# Side-chain swaps in an antibody Fv against a Rathayibacter HTH iclR-type domain-containing protein

Target sequence: MRVPKFAAPSQDRDWDDDAEAARQAFAVPARLAVLLMLRDAGEPILRTQIMESTGLNADTVHRTLTFLEGLGIVEANLPRAMWPGRSVMWRVNHDRYQAVLDAFMRRIT

Starting Fv: VH: QVQLVQSGAEVKKPGASVKVSCKASGYTFTRANLHWVRQAPGQGLEWMGRIHVLLVMTKYAPRLQDRVTMTRDTSTSTVYMELSSLRSEDTAVYYCARSYIDYHSYNLNLDYWGQGTTVTVSS VL: DVVMTQSPLSLPVTLGQPASISCKSSQSSLFKNDKPQLNWFQQRPGQSPRRLIYKVSNRSSGVPDRFSGSGSGTDFTLKISRVEAEDVGVYYCMQGDYSPHTFGQGTRLEIK

Folding the sequences together gives this model.
């Protein structure tokens, strides 16, 4: 079975930065689990609540939140410098989430 | 049309428990949180807690957390609030109120309220 | 707990005149890049509370445009541009940013 080739992002004029952000956000099971849990929560929640709901360990949730925050898809109520030792609240940035999802769906449909 | 219909008035003795129901209709039941707010006679509003219907997560006011339990039944679109070890100061009207999950608002806004359930605790 | 302080607690108003209710929060919003979860409710005599304003300044559907909300940081105001007889009742602010969620003491609006 042959794996299809994608053109490099710079060579695909319609595969923009938002489509790439969605691809990366959806590509890892832990990222999808945390993202969908936060989306379904519909309110800001704590890392410990994410751990309880997803069953993921603290390091995995931390790395996942940090990654999704870097894409702008989730947001914390405190800047990164203040995360250690603090009760940080997390939520989906729904406008950003929808924008990256729409960009991705335009390319695969 | 969103409706929250609560169970009827209750009279209880000190030390007993009360379980108040709130039946929801007119919206997707799992797309909202349901909150309980009470109002003692002649007093203001006190938030008691909420249940996240989809995720079955609860938050309770610290003053009540040892005595309050909130549950839900998706088959009947009903949320329950049970308050135990009742005291005379628990005499109040108990309201359920909805906070519908809206991706743009993230708002705990209590947009629809039940009609209220009077609970009287007396000897 | 976040303390919500309303003033005045009693507000006699002449029919047709403006009214203004202050609400002060002991804490600012949970997310600094977003409006506070500051809501206003009206409770007419013998009725359940009714949402008037959500997220500081958004008027609920069916609420007359004589009601408006404003404010930022920790200081918020509900205004009624021209008080009508049906506006009699108690008005509450509420913060939804922090658990436990808390209400102001209430402002009783009465016609002089």
């Amino acid at each position: 079975m042959r794996v299809p080739k994608f053109a490099a992002p710079s060579q695909d004029r319609d595969w923009d930065d938002d489509a790439e952000a969605a691809r990366q956000a959806f590509a890892v099971p832990a990222r999808l689990a945390v993202l969908l849990m936060l989306r379904d929560a519909g309110e800001p929640i704590l890392r410990t609540q994410i751990m309880e709901s997803t069953g993921l360990n603290a390091d995995t949730v931390h790395r996942t939140l940090t990654f999704l925050e870097g894409l702008g898809i989730v947001e914390a109520n405190l800047p990164r410098a203040m995360w250690p030792g603090r009760s940080v609240m997390w939520r989906v940035n729904h406008d950003r989430y929808q924008a990256v999802l729409d960009a991705f769906m335009r390319r695969i449909t | 049309q969103v409706q929250l219909v609560q169970s009827g008035a209750e009279v209880k003795k000190p030390g007993a428990s009360v379980k108040v129901s709130c039946k929801a209709s007119g919206y997707t039941f799992t797309r909202a949180n349901l909150h309980w707010v009470r109002q003692a006679p002649g007093q203001g509003l006190e938030w008691m807690g909420r249940i996240h219907v989809l995720l079955v997560m609860t938050k309770y006011a610290p003053r009540l957390q040892d005595r309050v339990t909130m549950t839900r039944d998706t088959s009947t679109s009903t949320v329950y609030m049970e308050l135990s070890s009742l005291r005379s100061e628990d005499t109040a009207v108990y309201y359920c109120a909805r906070s519908y999950i809206d991706y743009h608002s993230y708002n705990l806004n209590l947009d629809y309220w039940g009609q209220g359930t009077t609970v009287t605790v007396s000897s | 707990d976040v303390v919500m302080t309303q003033s005045p607690l009693s507000l006699p108003v002449t029919l047709g005149q403006p009214a203004s209710i202050s609400c002060k929060s002991s804490q600012s919003s949970l997310f600094k890049n977003d409006k506070p979860q500051l809501n206003w409710f009206q409770q007419r005599p013998g009725q359940s509370p009714r949402r008037l304003i959500y997220k500081v300044s958004n008027r609920s559907s069916g609420v007359p445009d004589r009601f408006s909300g404003s404010g930022s940081g920790t200081d918020f105001t509900l205004k009624i541009s021209r008080v009508e007889a049906e506006d009699v009742g108690v008005y509450y602010c509420m913060q939804g940013d922090y658990s436990p969620h808390t209400f102001g003491q209430g402002t009783r609006l009465e016609i002089k």

The target is an HTH iclR-type domain-containing protein from Rathayibacter, possibly a single domain of it. Antibody residues are marked HC (heavy chain) or LC (light chain) and numbered sequentially along each chain; unmarked residues are the target's. All structures and binding outcomes here are computed predictions, and none comes from an experiment.

The site centres on a helix end, Arg39 to Ala41, and the following loop, Gly42 to Ile45. HC His52 hydrogen-bonds to the backbone of Asp40 and Ala41, and HC Arg50 forms a salt bridge with Glu43. CDR-H3 reaches from this segment to Val92 and His94. CDR-L1 covers Pro44 and the nearby strands, where LC Asp34 pairs with Arg91.

## The helix end and its adjoining loop

The first variant combines HC Ile101Val/Tyr106Ile with LC Phe31Leu, and it underperforms the starting design in silico by a wide margin. In the starting design, HC Ile101 rests on Gly42, while HC Tyr106 lies across Gly42, Glu43, Arg91 and Val92 and hydrogen-bonds to the Val92 backbone. LC Phe31 sits against Pro44, Glu75, Ala76, Asn77 and Arg91. The variant cannot be placed reliably on the target, so its contacts are unknown. Losing two broad aromatic faces is a plausible cause, although no swap is tested alone.

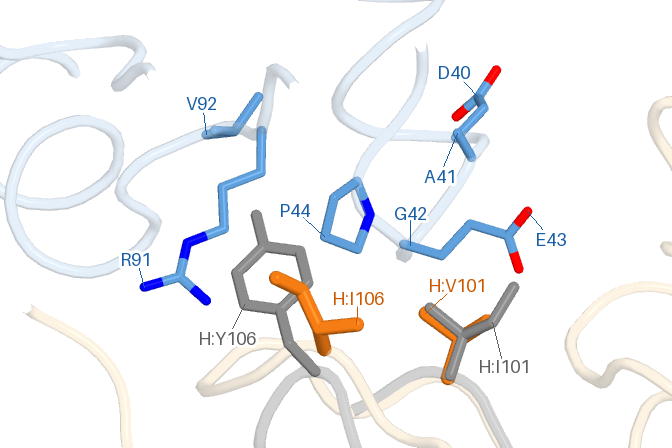
HC Ile101Val/Tyr106Ile is laid onto the earlier pose near Gly42, Glu43, Arg91 and Val92, with old side chains in gray, new ones in orange and target residues in blue. In every panel, a dashed line is a polar contact in that particular model; some don't hold up in repeat predictions, and the text doesn't count them.

With HC Leu54Lys in CDR-H2, the modelled interaction gets much stronger. Leucine lies against Asp40 but offers nothing to its carboxylate. Lysine keeps that contact and adds a salt bridge, which probably outweighs its closeness to the positive Arg39. Asp40 also gains contact with HC Leu55 and a hydrogen bond from HC Tyr103. This variant becomes the working design.

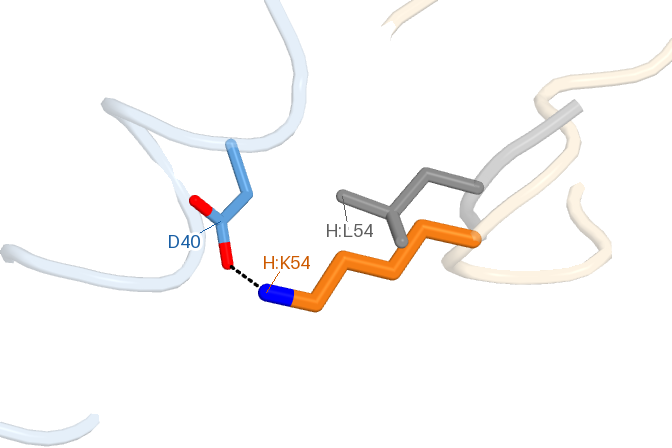
HC Leu54Lys is shown beside Asp40.

HC Leu55His/His104Thr with LC Asp34Glu underperforms the working design in silico and is set aside. At HC position 55, packing against Asp40 and Ala41 gives way to contact with Met37 and a hydrogen bond to Asp40. HC Thr104, like the histidine before it, only grazes the target. A hydrogen bond to the Ala41 backbone passes from HC His52 to HC Asn33. LC Glu34 keeps the Arg91 salt bridge, but the longer side chain brings its charge near Glu75. That repulsion may contribute, though the three effects cannot be separated.

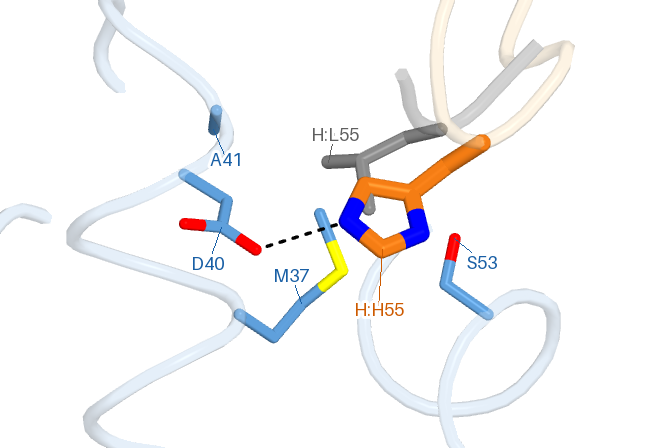
HC Leu55His is shown with Met37, Asp40, Ala41 and Ser53.

LC Ser99Tyr, in CDR-L3, makes the modelled interaction much weaker, and the variant is dropped. Serine has no lasting contact with the target, whereas tyrosine reaches Glu43 and hydrogen-bonds to it. Elsewhere, LC Asp34 loses its packing against Arg91. These small changes do not explain so large a decline.

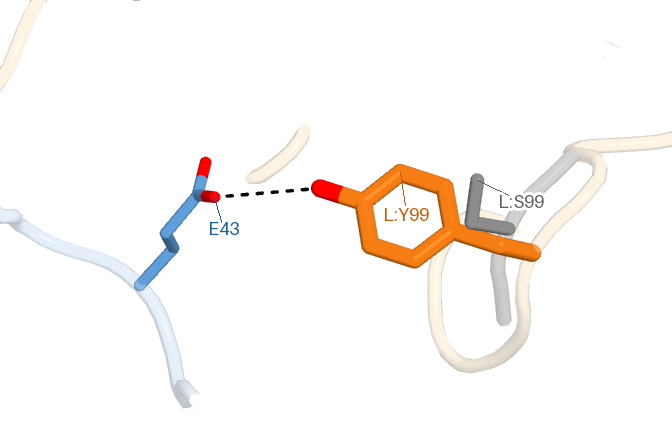
LC Ser99Tyr is shown beside Glu43.

The variant HC Thr58Ile/Ile101Tyr/Leu110Met falls far below the working design in silico. HC positions 58 and 110 make no consistent target contact before or after. HC Tyr101 keeps the contact with Gly42 and extends to Asp40, bonding to its backbone. However, HC Tyr106 loses its Glu43 contact and its hydrogen bond to Val92, and LC Asp34 comes near the like-charged Glu75. The bulkier ring may displace its neighbours, but the other two swaps could also alter the loops.

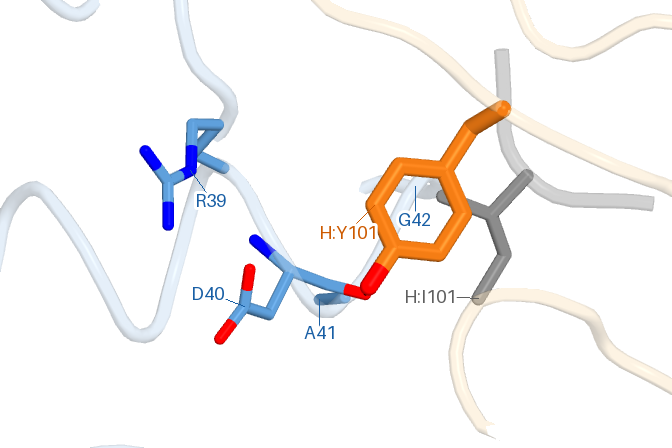
HC Ile101Tyr is shown with Arg39, Asp40, Ala41 and Gly42.

After HC Tyr103Val in CDR-H3, the modelled interaction is much weaker. Tyrosine lies against Arg39 and hydrogen-bonds to Asp40. Valine does neither, leaving only the bond from its own backbone to His94. A short, branched side chain appears unable to reach the helix end, and the tyrosine stays.

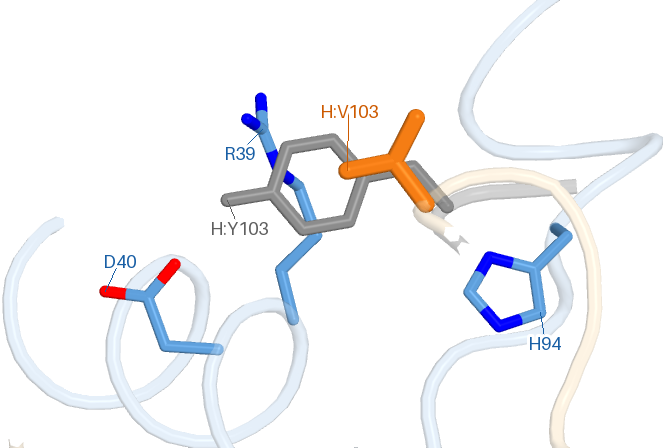
HC Tyr103Val is shown with Arg39, Asp40 and His94.

## The surface around Met37 and Glu43

HC Asn33Leu/Met57Trp with LC Ser99Tyr outperforms the working design in silico. HC Met57 touches only Met37, while tryptophan spreads across Met37, Ile45 and Gln49, a largely nonpolar patch suited to a broad ring. HC Leu55 shifts from Asp40 and Ala41 onto Met37. HC position 33, in CDR-H1, stays at the margin of the interface, and LC Tyr99 both hydrogen-bonds to Glu43 and lies against it.

The tryptophan is a plausible source of the gain, since LC Ser99Tyr alone is strongly unfavourable in the predictions. It is never tested alone, however, and the tyrosine may behave differently in this setting. All three swaps join HC Leu54Lys in the working design.

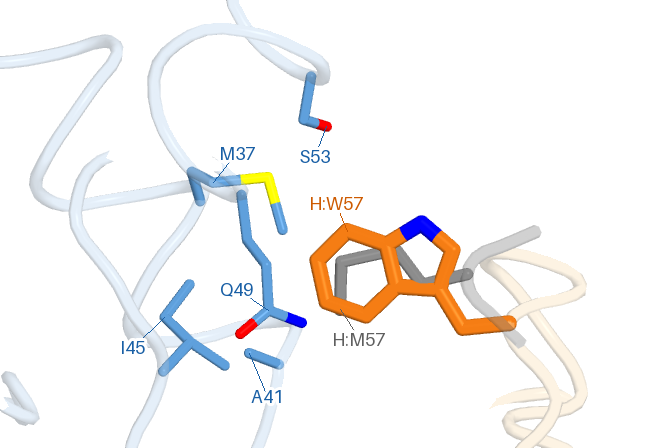
HC Met57Trp is shown with Met37, Ala41, Ile45, Gln49 and Ser53.

## The His94 helix and the interface rim

HC His104Phe weakens the modelled interaction and is not kept. Histidine merely brushes His94 and Gln98, whereas phenylalanine settles against Tyr97, Gln98 and Leu101. At the same time, His94 loses the hydrogen bonds it has in the working design with the HC Tyr103 backbone and with HC Tyr106. The new packing may draw CDR-H3 out of a more useful position.

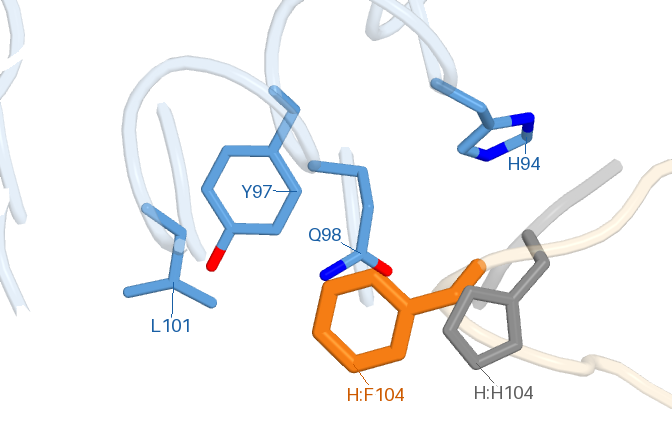
HC His104Phe is shown with His94, Tyr97, Gln98 and Leu101.

HC Val56Gly leaves the modelled interaction essentially unchanged. Neither residue at this CDR-H2 position holds a contact with the target, which fits the neutral result. The working design keeps valine.

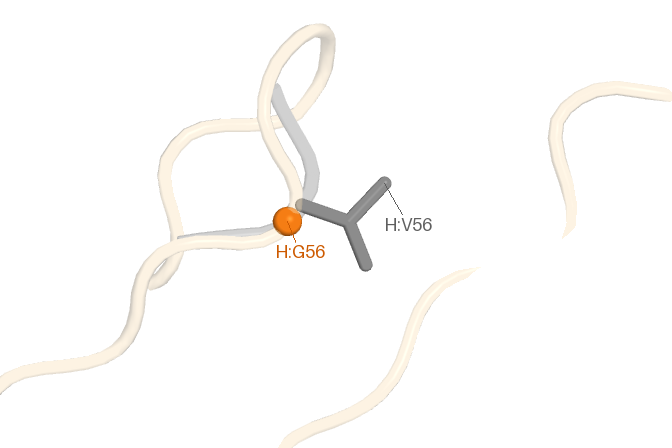
HC Val56Gly is shown with no target residue close enough to draw.

Combining HC Val56Gly/Leu108Tyr with LC His101Tyr gives a variant about level with the working design in silico. HC position 56 and LC position 101 remain without stable target contacts. HC Tyr108 gives up the leucine's contact with Glu43, and HC Tyr106 also leaves that residue, while HC His104 gains a hydrogen bond to Gln98. These changes may be minor or may cancel. None of the swaps is carried forward.

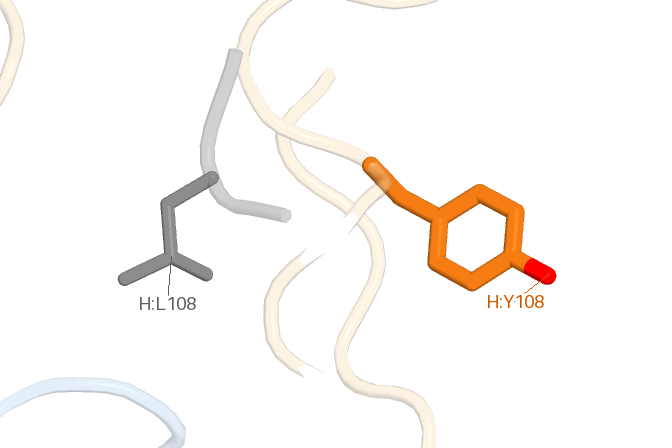
HC Leu108Tyr is shown with the old binder laid onto the new pose and no target residue close enough to draw.

HC Tyr103Met underperforms the working design in silico. Methionine preserves both the packing against Arg39 and the backbone hydrogen bond to His94, but the bond between HC Tyr106 and His94 disappears. Taken with the valine result, this suggests that reaching Arg39 is only part of the tyrosine's role, and that its rigid ring may also help organise the loop.

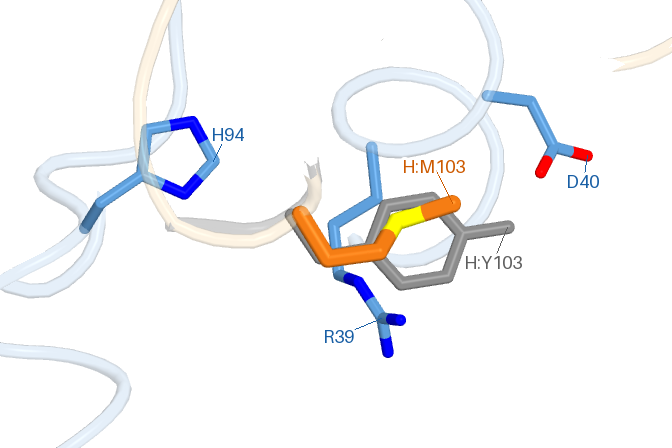
HC Tyr103Met is shown with Arg39, Asp40 and His94.

## The CDR-L1 face and neighbouring CDR-H3

The modelled interaction gets much weaker with HC Leu108Ile and LC Leu30Ile/Tyr99Met. LC Ile30 still meets Asn77 and Met89 but loses Pro44. HC Ile108 and LC Met99 only skim Glu43, where their predecessors pack closely, and the tyrosine's hydrogen bond is gone. HC Lys54 also loses its packing against Asp40, and HC Tyr106 its bond to His94. Looser coverage of Glu43 and Pro44 probably contributes, though no single swap can be blamed.

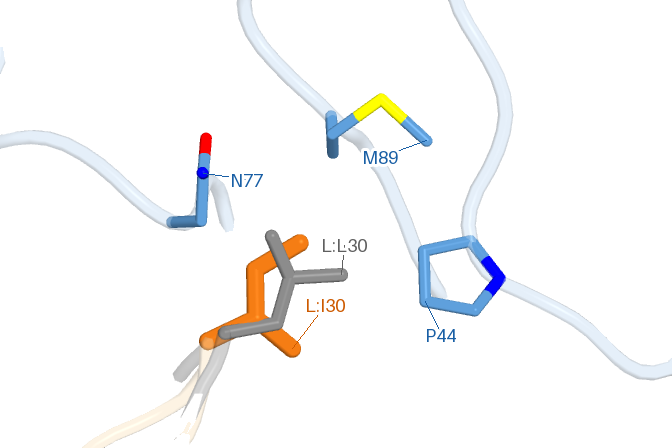
LC Leu30Ile is shown with Pro44, Asn77 and Met89.

HC Asp102Lys, a charge reversal in CDR-H3, underperforms in silico. Aspartate has no persistent target contact, and lysine makes only a glancing one with His94, so direct contacts explain little. The bond from HC Tyr106 to His94 is again lost, which suggests an indirect effect on loop shape.

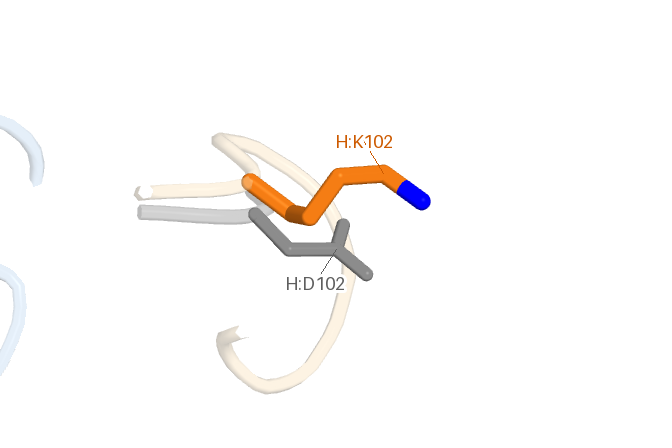
HC Asp102Lys is shown with no target residue close enough to draw.

With LC Asp34Tyr, the modelled interaction is far weaker than in the working design. Aspartate lies against Arg91 and forms a salt bridge with it. Tyrosine instead contacts Glu75 and Asn93 and hydrogen-bonds to the latter. The packing of HC Lys54 against Asp40 and the bond from HC Tyr106 to His94 are lost as well. The neutral ring's new contacts apparently cannot replace the charge pair.

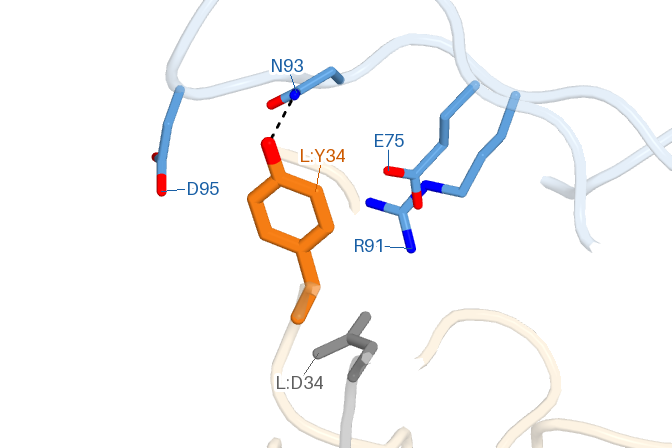
LC Asp34Tyr is shown with Glu75, Arg91, Asn93 and Asp95.

## The whole interface

The best design in the series carries HC Asn33Leu/Leu54Lys/Met57Trp and LC Ser99Tyr. It far outperforms the starting design in silico, and its interface is predicted with confidence.

Final Fv: VH: QVQLVQSGAEVKKPGASVKVSCKASGYTFTRALLHWVRQAPGQGLEWMGRIHVKLVWTKYAPRLQDRVTMTRDTSTSTVYMELSSLRSEDTAVYYCARSYIDYHSYNLNLDYWGQGTTVTVSS VL: DVVMTQSPLSLPVTLGQPASISCKSSQSSLFKNDKPQLNWFQQRPGQSPRRLIYKVSNRSSGVPDRFSGSGSGTDFTLKISRVEAEDVGVYYCMQGDYYPHTFGQGTRLEIK

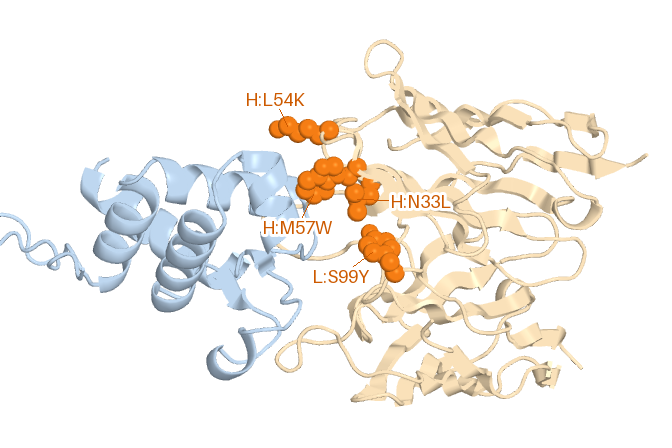
The whole final complex is shown with the target in pale blue, the binder in pale orange and the side chains that differ from the start as orange spheres.

The predictions favor a binder that complements the target's charges, with HC Lys54 at Asp40 and LC Asp34 at Arg91, each supported by a single swap. HC Arg50 pairs with Glu43 and HC His52 bonds to the helix-end backbone, although neither is varied. Around these polar contacts, the predictions favor aromatic side chains. The clearest case is HC Tyr103 against Arg39. Support for HC Tyr106 at Val92 and His94, LC Phe31 over Pro44 and the strands, and HC Trp57 on Met37 and Ile45 comes only from combined swaps. Leucines at HC positions 55 and 108 and LC position 30, with HC Ile101, complete the packing. LC Tyr99 is favored only as part of the combination with HC Leu33 and HC Trp57.

The predictions disfavor replacing the interface aromatics with non-aromatic side chains, removing the acidic partner of Arg91 and reversing the charge at HC position 102. They also argue against gaining new contacts at the cost of existing ones, especially the CDR-H3 hydrogen bonds to Val92 and His94, whose loss repeatedly accompanies a weaker modelled interaction.